# Fitting a small helical binder to a DinB-like protein

How do you grip a surface that is both oily and acidic? Our target, a bacterial DinB-like domain-containing protein, sets aromatic rings and prolines among carboxylates, mostly on loops. A binder must cover the rings while accommodating the charges and exposed backbone.

Here is the target: MNDELMAAALEAQYRAALQMLGKAMTKTPAGEWNGPEQQTPVWQLAYHTLWATKFYLTASPETFAPWADAIPGAESLGGTEEWENPEPGLQPEGFHTKPELQRYLEDILNQLSEQVRGLPFSEHSGFEWYPFSRLELHLNNLRHIQHHTAQIIERLKQKGIFGFPWPIAGHNRGGGRATSRYERK

And here is our 71-residue starting minibinder: SEEEEFRRRMRELARRMLASAAKEVAKIARSLIEAGASSGDRLKAVEKHLRRSLSSIIMVMRIMLHDHRNQ

Co-folded model of the target and the binder:
């Protein structure tokens, strides 16, 4: 398979998935952002998702640099994920605002093309607990983005908030339509 | 044993992540010295970076433990 075709496809799918997460953040009302109290709040689902996206886009755990504005401990979901709650995690001090997380999203999008192409797809993922290819790591990362994005969107729908489009492929930076590879028939 | 090998892998990864964090701290400190930042501001920035790095390392250790328990 052509490595550039695969990179372009993965990048487009990442942009589509992150566009959905971005829309979910944008449409979350201020009153819903740091709630509900008895569940992982929307901001933390979004932050965890962005953190994991960037983490697995790096070459390995030791090359991962934490976001300059990161709240320590906020990357760990407590109480809502089976494996992340066998012991209480660190409680974050404060919360990330929507503009902060939108900036983090933009930072990830700005590096995405380079990071998708950073390692050969047939090689080891770079993460020793994931003894599969880099390609499979990207697919796992995409699945994870969609998982948490769906959690946020479902909460919003239960509050009567709708209008979450499904992008077939991600838009270019600045909102332009992604380049089609084939003519429509 | 398999448990001893797993613990060795955890320690080795934590060591590598700590070494990477120390290199980033040195870069942050150099940048702030060049910018003329006060010693108090430099210490605060170093402390914040270390807290974030340790949080990431703890998260990685949790991921490894979770993976180990499911094998």
């Amino acid at each position: 398979m052509n490595d550039e075709l695969m990179a372009a496809a993965l990048e487009a799918q990442y942009r589509a998935a992150l566009q959905m997460l971005g829309k979910a953040m944008t449409k979350t009302p201020a009153g819903e952002w740091n709630g509900p109290e008895q569940q992982t709040p929307v901001w933390q689902l979004a932050y965890h998702t962005l953190w994991a996206t960037k983490f697995y886009l790096t070459a390995s755990p030791e090359t991962f640099a934490p976001w300059a504005d990161a709240i320590p401990g906020a990357e760990s979901l407590g109480g809502t994920e089976e494996w992340e709650n066998p012991e209480p995690g660190l409680q974050p001090e404060g919360f990330h605002t929507k503009p902060e997380l939108q900036r983090y999203l933009e930072d990830i999008l700005n590096q995405l093309s380079e990071q998708v192409r950073g390692l050969p797809f047939s090689e080891h993922s770079g993460f020793e607990w994931y003894p599969f290819s880099r390609l499979e790591l990207h697919l796992n990362n995409l699945r994870h983005i969609q998982h948490h994005t769906a959690q946020i969107i479902e909460r919003l729908k239960q509050k009567g908030i709708f209008g979450f489009p499904w992008p077939i492929a991600g838009h270019n930076r600045g909102g332009g339509r992604a380049t089609s590879r084939y003519e429509r028939k | 044993s398999e448990e001893e090998e797993f613990r060795r892998r955890m320690r080795e990864l934590a060591r590598r992540m700590l070494a990477s964090a120390a290199k980033e701290v040195a870069k942050i400190a150099r940048s702030l010295i060049e910018a003329g930042a006060s010693s108090g501001d430099r210490l605060k920035a170093v402390e914040k970076h270390l807290r974030r790095s340790l949080s990431s390392i703890i998260m990685v250790m949790r991921i490894m433990l979770h993976d180990h328990r499911n094998q």

Two binder helices make contact, with the second running along most of the site. All structures and binding effects here come from computation, not experiment. Each design modifies the current lead, initially this starting sequence.

## 1. Positions 9 and 13

Leucine in place of Arg9, with serine in place of Leu13, presumably makes the binder far inferior to the current lead. Position 9 loses its salt bridge to the target's Glu128, and the small, polar serine leaves the target's Pro61, which leucine covered. Either loss could be responsible.

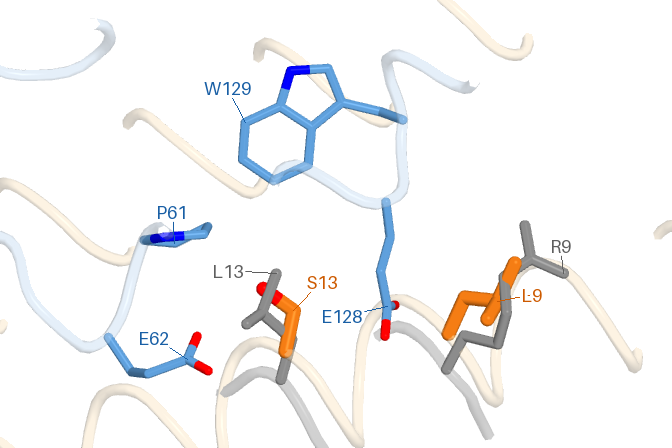
Serine in place of Leu13 and leucine in place of Arg9 near Pro61, Glu62, Glu128 and Trp129, with old side chains gray, new ones orange and target residues blue. The close-ups each come from a single predicted structure, whose polar contacts are dashed; the text goes by what most predictions agree on, which may be fewer bonds.

## 2. Positions 13, 52 and 55

Our model suggests that isoleucine in place of Leu13, asparagine in place of Arg52 and aspartate in place of Ser55 greatly hinder recognition. Isoleucine shifts from the target's Pro61 to Glu128 and Trp129. The shorter asparagine trades backbone hydrogen bonds to the target's Ala68 and Ala70 for one to Trp67. Aspartate loses serine's bond to the target's Glu75 and may repel that carboxylate.

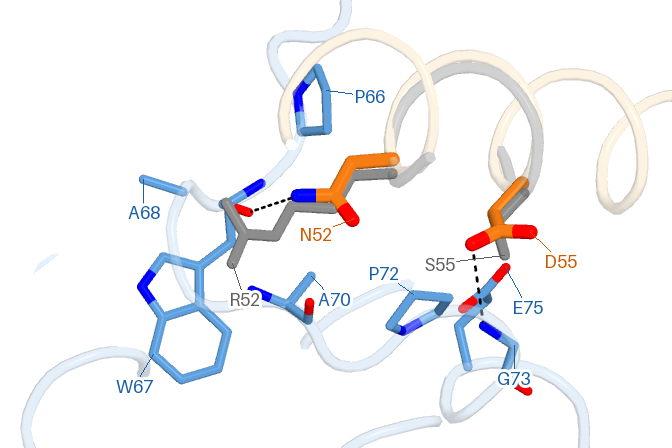
Asparagine in place of Arg52 and aspartate in place of Ser55, with the target loop from Pro66 to Glu75.

## 3. Positions 9 and 56

With glycine in place of Arg9 and phenylalanine in place of Ser56, binding is likely much worse. The model cannot place this binder reliably, so we have no new contacts to read. Glycine may weaken the first helix, or the ring may not fit where serine met the target's Phe64.

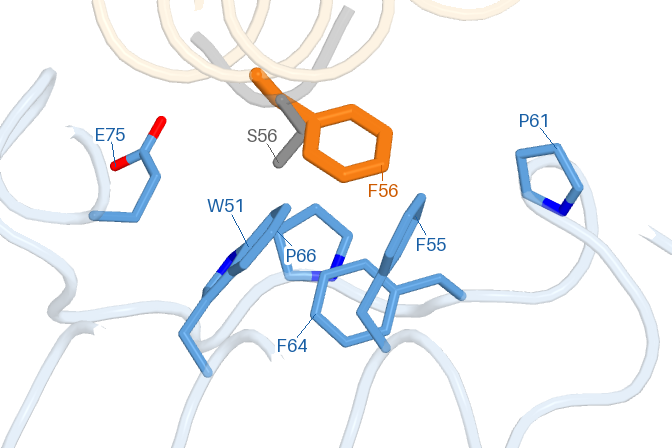
Phenylalanine in place of Ser56, with the target's Trp51, Phe64 and Glu75.

## 4. Positions 51 and 59

Aspartate in place of Arg51 and alanine in place of Met59 appear to leave predicted binding about the same. Position 51 only grazes the target's Pro72 either way. Alanine gives up contact with the target's Glu75 and Ser76 but keeps Trp51, so methionine's reach seems dispensable. The lead stays.

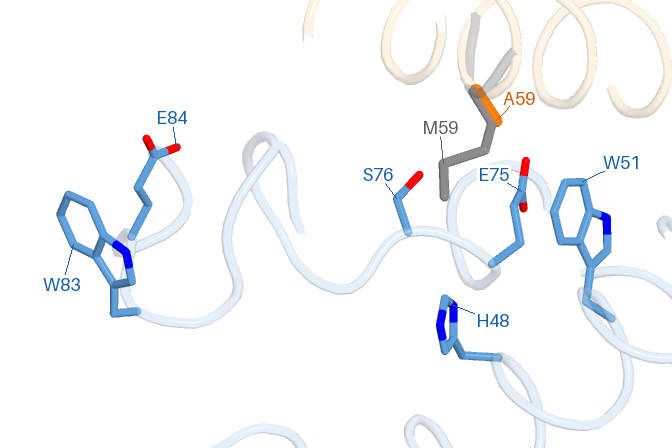
Alanine in place of Met59, with the target's Trp51, Glu75 and Ser76.

## 5. Positions 52 and 53

Glutamine in place of Arg52 and tyrosine in place of Ser53 presumably make the binder superior to the current lead. Glutamine keeps both hydrogen bonds to the target backbone at Ala68 and Ala70, which need no positive charge. Tyrosine lies against the target's Ala65 and Pro66, where serine hardly reached. Aromatic rings pair well with proline, a plausible source of the gain, though neither change is tested alone. This becomes the current lead.

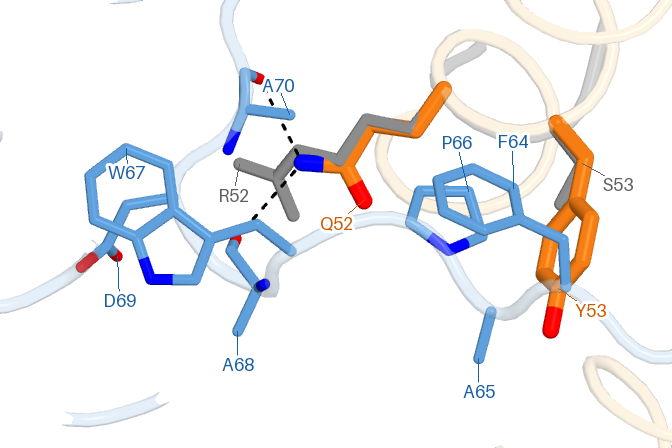
Glutamine in place of Arg52 and tyrosine in place of Ser53, with the target's Ala65, Pro66, Ala68 and Ala70.

## 6. Positions 51 and 56

Our model suggests that tyrosine in place of Arg51 and asparagine in place of Ser56 hardly affect recognition. Tyrosine rests on the target's Pro72, while asparagine keeps Phe64, reaches Trp51 and hydrogen-bonds to Glu75. Why these additions bring no gain is unclear, and we leave them behind.

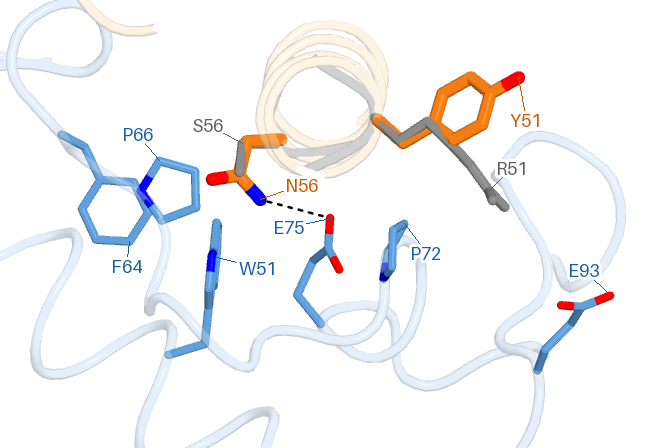
Asparagine in place of Ser56 and tyrosine in place of Arg51, with the target's Trp51, Phe64, Pro72 and Glu75.

## 7. Positions 51 and 62

With tryptophan in place of Arg51 and tyrosine in place of Arg62, binding is likely equal to the current lead's. Tryptophan covers the target's Pro72 and Leu90, and tyrosine exchanges a salt bridge with Glu87 for contact with Trp83. Gains and losses may cancel, or both positions may matter little. The lead stands.

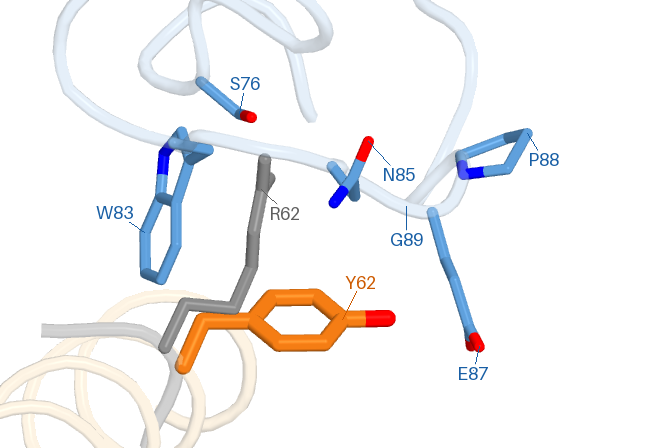
Tyrosine in place of Arg62, with the target's Trp83 and Glu87.

## 8. Positions 52, 55 and 58

Methionine in place of Gln52, leucine in place of Ser55 and tyrosine in place of Ile58 appear to impair predicted binding severely. The first two still touch the target loop but cannot replace the hydrogen bonds to Ala68, Ala70, Gly73 and Glu75. Tyrosine gains one to the target's Glu87, apparently too little compensation. Covering polar groups without offering partners is a likely cost.

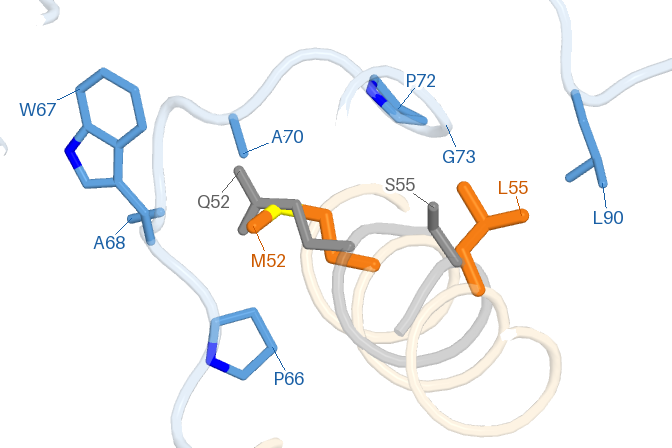
Methionine in place of Gln52 and leucine in place of Ser55, with the target's Ala68, Ala70, Pro72 and Gly73.

## 9. Positions 16 and 53

Aspartate in place of Arg16 and histidine in place of Tyr53 presumably make the binder inferior to the current lead. A salt bridge with the target's Glu62 becomes an encounter between two negative charges. The smaller histidine keeps the target's Pro66 but loses Ala65. Both may contribute.

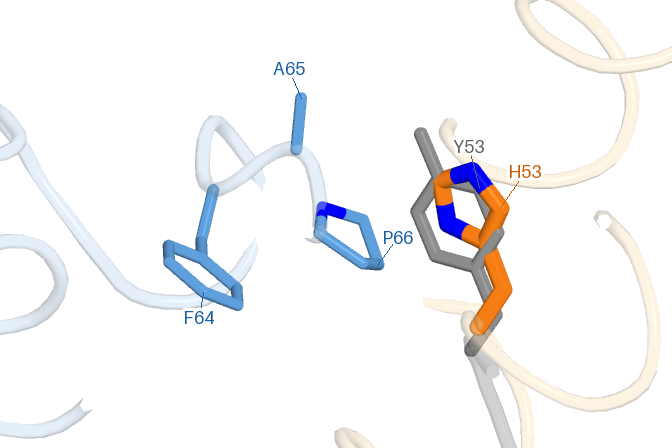
Histidine in place of Tyr53, with the target's Phe64, Ala65 and Pro66.

## 10. Positions 60, 64 and 67

Our model suggests that threonine in place of Val60, tyrosine in place of Met64 and histidine in place of Asp67 enhance recognition. All three touch the target's Trp129, as their predecessors did. Threonine keeps the target's Phe55 and adds Pro61, tyrosine adds packing and a hydrogen bond with Glu128, and histidine removes a negative charge facing an acidic site.

The credit belongs to the set, which becomes the current lead. Notice that the binder's Arg9 loses its salt bridge here, so that bridge seems optional.

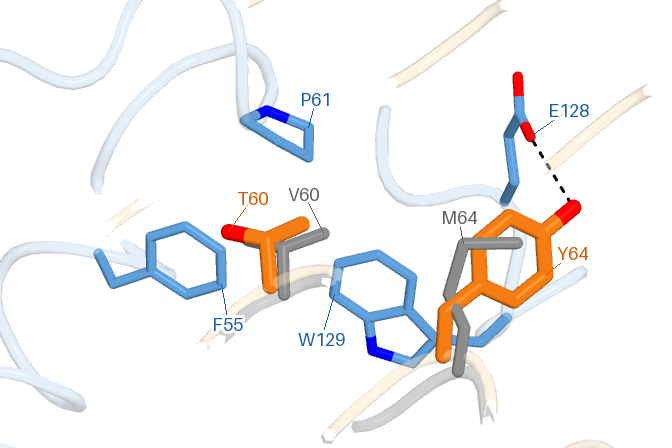
Threonine in place of Val60 and tyrosine in place of Met64, with the target's Phe55, Pro61, Glu128 and Trp129.

## 11. Positions 16, 48 and 67

With histidine in place of Arg16, arginine in place of Lys48 and leucine in place of His67, binding is likely worse than the current lead's. Positions 48 and 67 keep their target partners, Ala68 and Trp129. Histidine 16, shorter and mostly neutral, loses salt bridges to the target's Glu62 and Glu128, making it the main suspect.

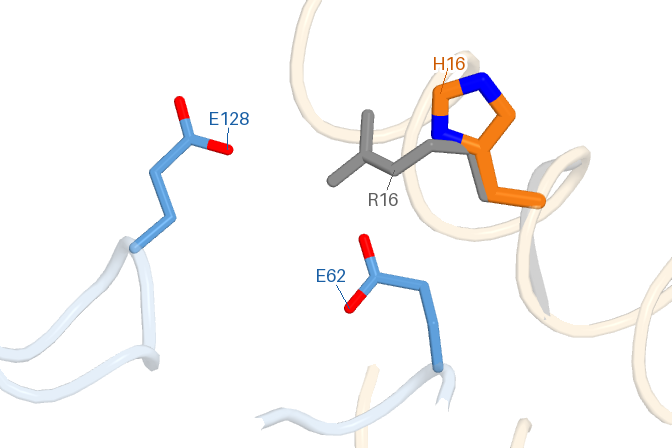
Histidine in place of Arg16, with the target's Glu62 and Glu128.

## 12. Positions 13 and 63

Histidine in place of Leu13 and tyrosine in place of Ile63 appear to impair predicted binding sharply. Histidine leaves the target's Pro61 to hydrogen-bond with Glu62, and the binder's Arg16 loses its bridge to Glu128. Tyrosine adds the target's Phe55 to isoleucine's partners, Trp51, Trp83 and Trp129, but may crowd that cluster.

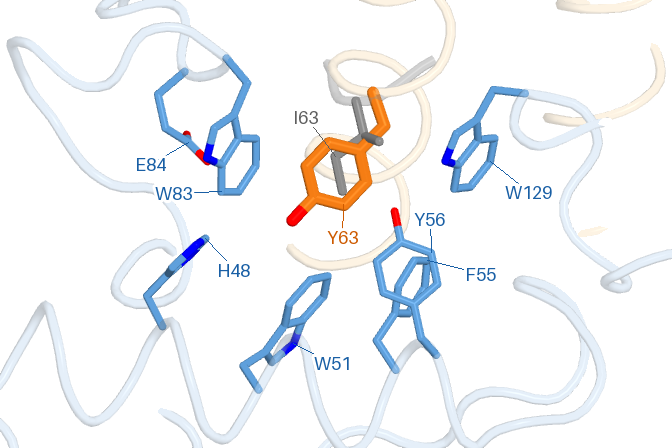
Tyrosine in place of Ile63, with the target's Trp51, Phe55, Trp83 and Trp129.

## 13. Positions 13, 17 and 69

Serine in place of Leu13, phenylalanine in place of Met17 and methionine in place of Arg69 presumably leave the binder inferior to the current lead. Phenylalanine keeps the target's Pro61 and Glu62 and adds Phe64, while position 69 makes no lasting contact either way. Serine again abandons Pro61, the likeliest explanation.

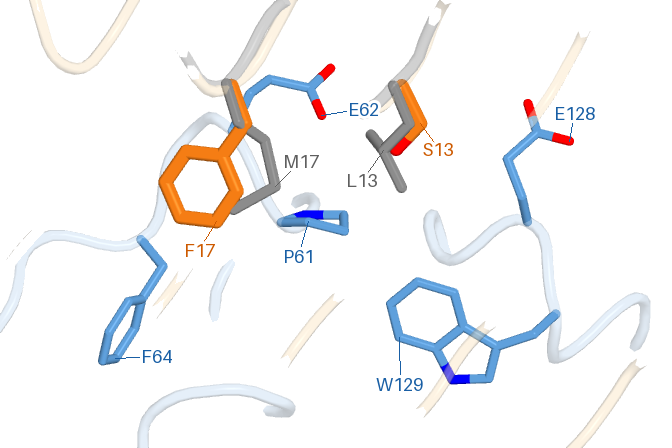
Phenylalanine in place of Met17 and serine in place of Leu13, with the target's Pro61, Glu62 and Phe64.

## 14. Positions 63 and 64

Our model suggests that valine in place of Ile63 and phenylalanine in place of Tyr64 leave recognition essentially unchanged. Valine loses the target's Trp51 but keeps Trp83 and Trp129. Phenylalanine still lies against Glu128 and Trp129 without the hydrogen bond, so the ring probably matters more than the hydroxyl. We keep the lead.

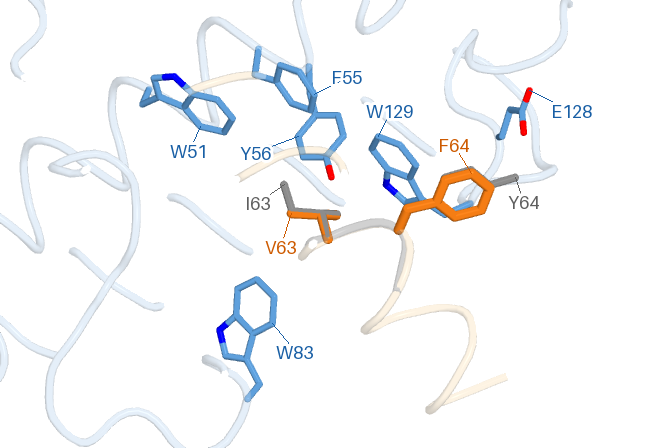
Valine in place of Ile63 and phenylalanine in place of Tyr64, with the target's Trp51, Trp83, Glu128 and Trp129.

## 15. Positions 9, 62 and 64

With leucine in place of Arg9, lysine in place of Arg62 and threonine in place of Tyr64, binding is likely worse than the current lead's. Position 9 had little contact to lose. Lysine drops arginine's salt bridge to the target's Glu84 and backbone bond to Pro88, and threonine leaves Glu128 and scarcely reaches Trp129. Since design 7 tolerated replacing Arg62, the missing ring is the stronger suspect.

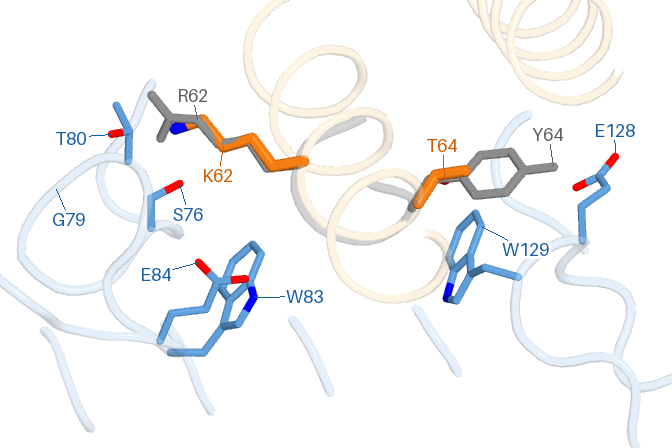
Lysine in place of Arg62 and threonine in place of Tyr64, with the target's Ser76, Glu84, Glu128 and Trp129.

## What this target wants

The best overall is design 10, carrying Gln52, Tyr53, Thr60, Tyr64 and His67. Its modelled interface is confident, and it is predicted to bind far better than the start.

Its sequence is: SEEEEFRRRMRELARRMLASAAKEVAKIARSLIEAGASSGDRLKAVEKHLRQYLSSIIMTMRIYLHHHRNQ

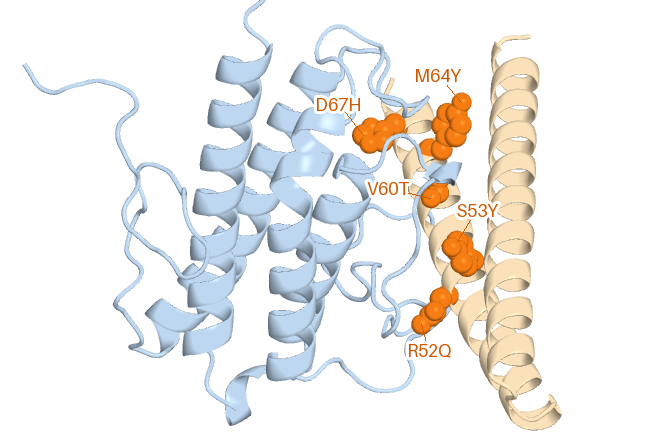
The final complex, with the target pale blue, the binder pale orange and side chains that differ from the start as orange spheres.

With the caution that changes always came in groups, the predictions favor leucine at binder position 13, against the target's Pro61, and arginine at 16, between Glu62 and Glu128. Along the target's loop they favor hydrogen-bonding side chains, glutamine at 52 and serine at 55, with tyrosine at 53 over Ala65 and Pro66.

Around the target's Trp129, they favor threonine at 60, isoleucine or valine at 63, an aromatic ring at 64 and histidine at 67. Positions 51 and 59 look forgiving. They disfavor acids at 16 and 55, purely hydrophobic residues at 52 and 55, and possibly bulky rings at 56 and 63.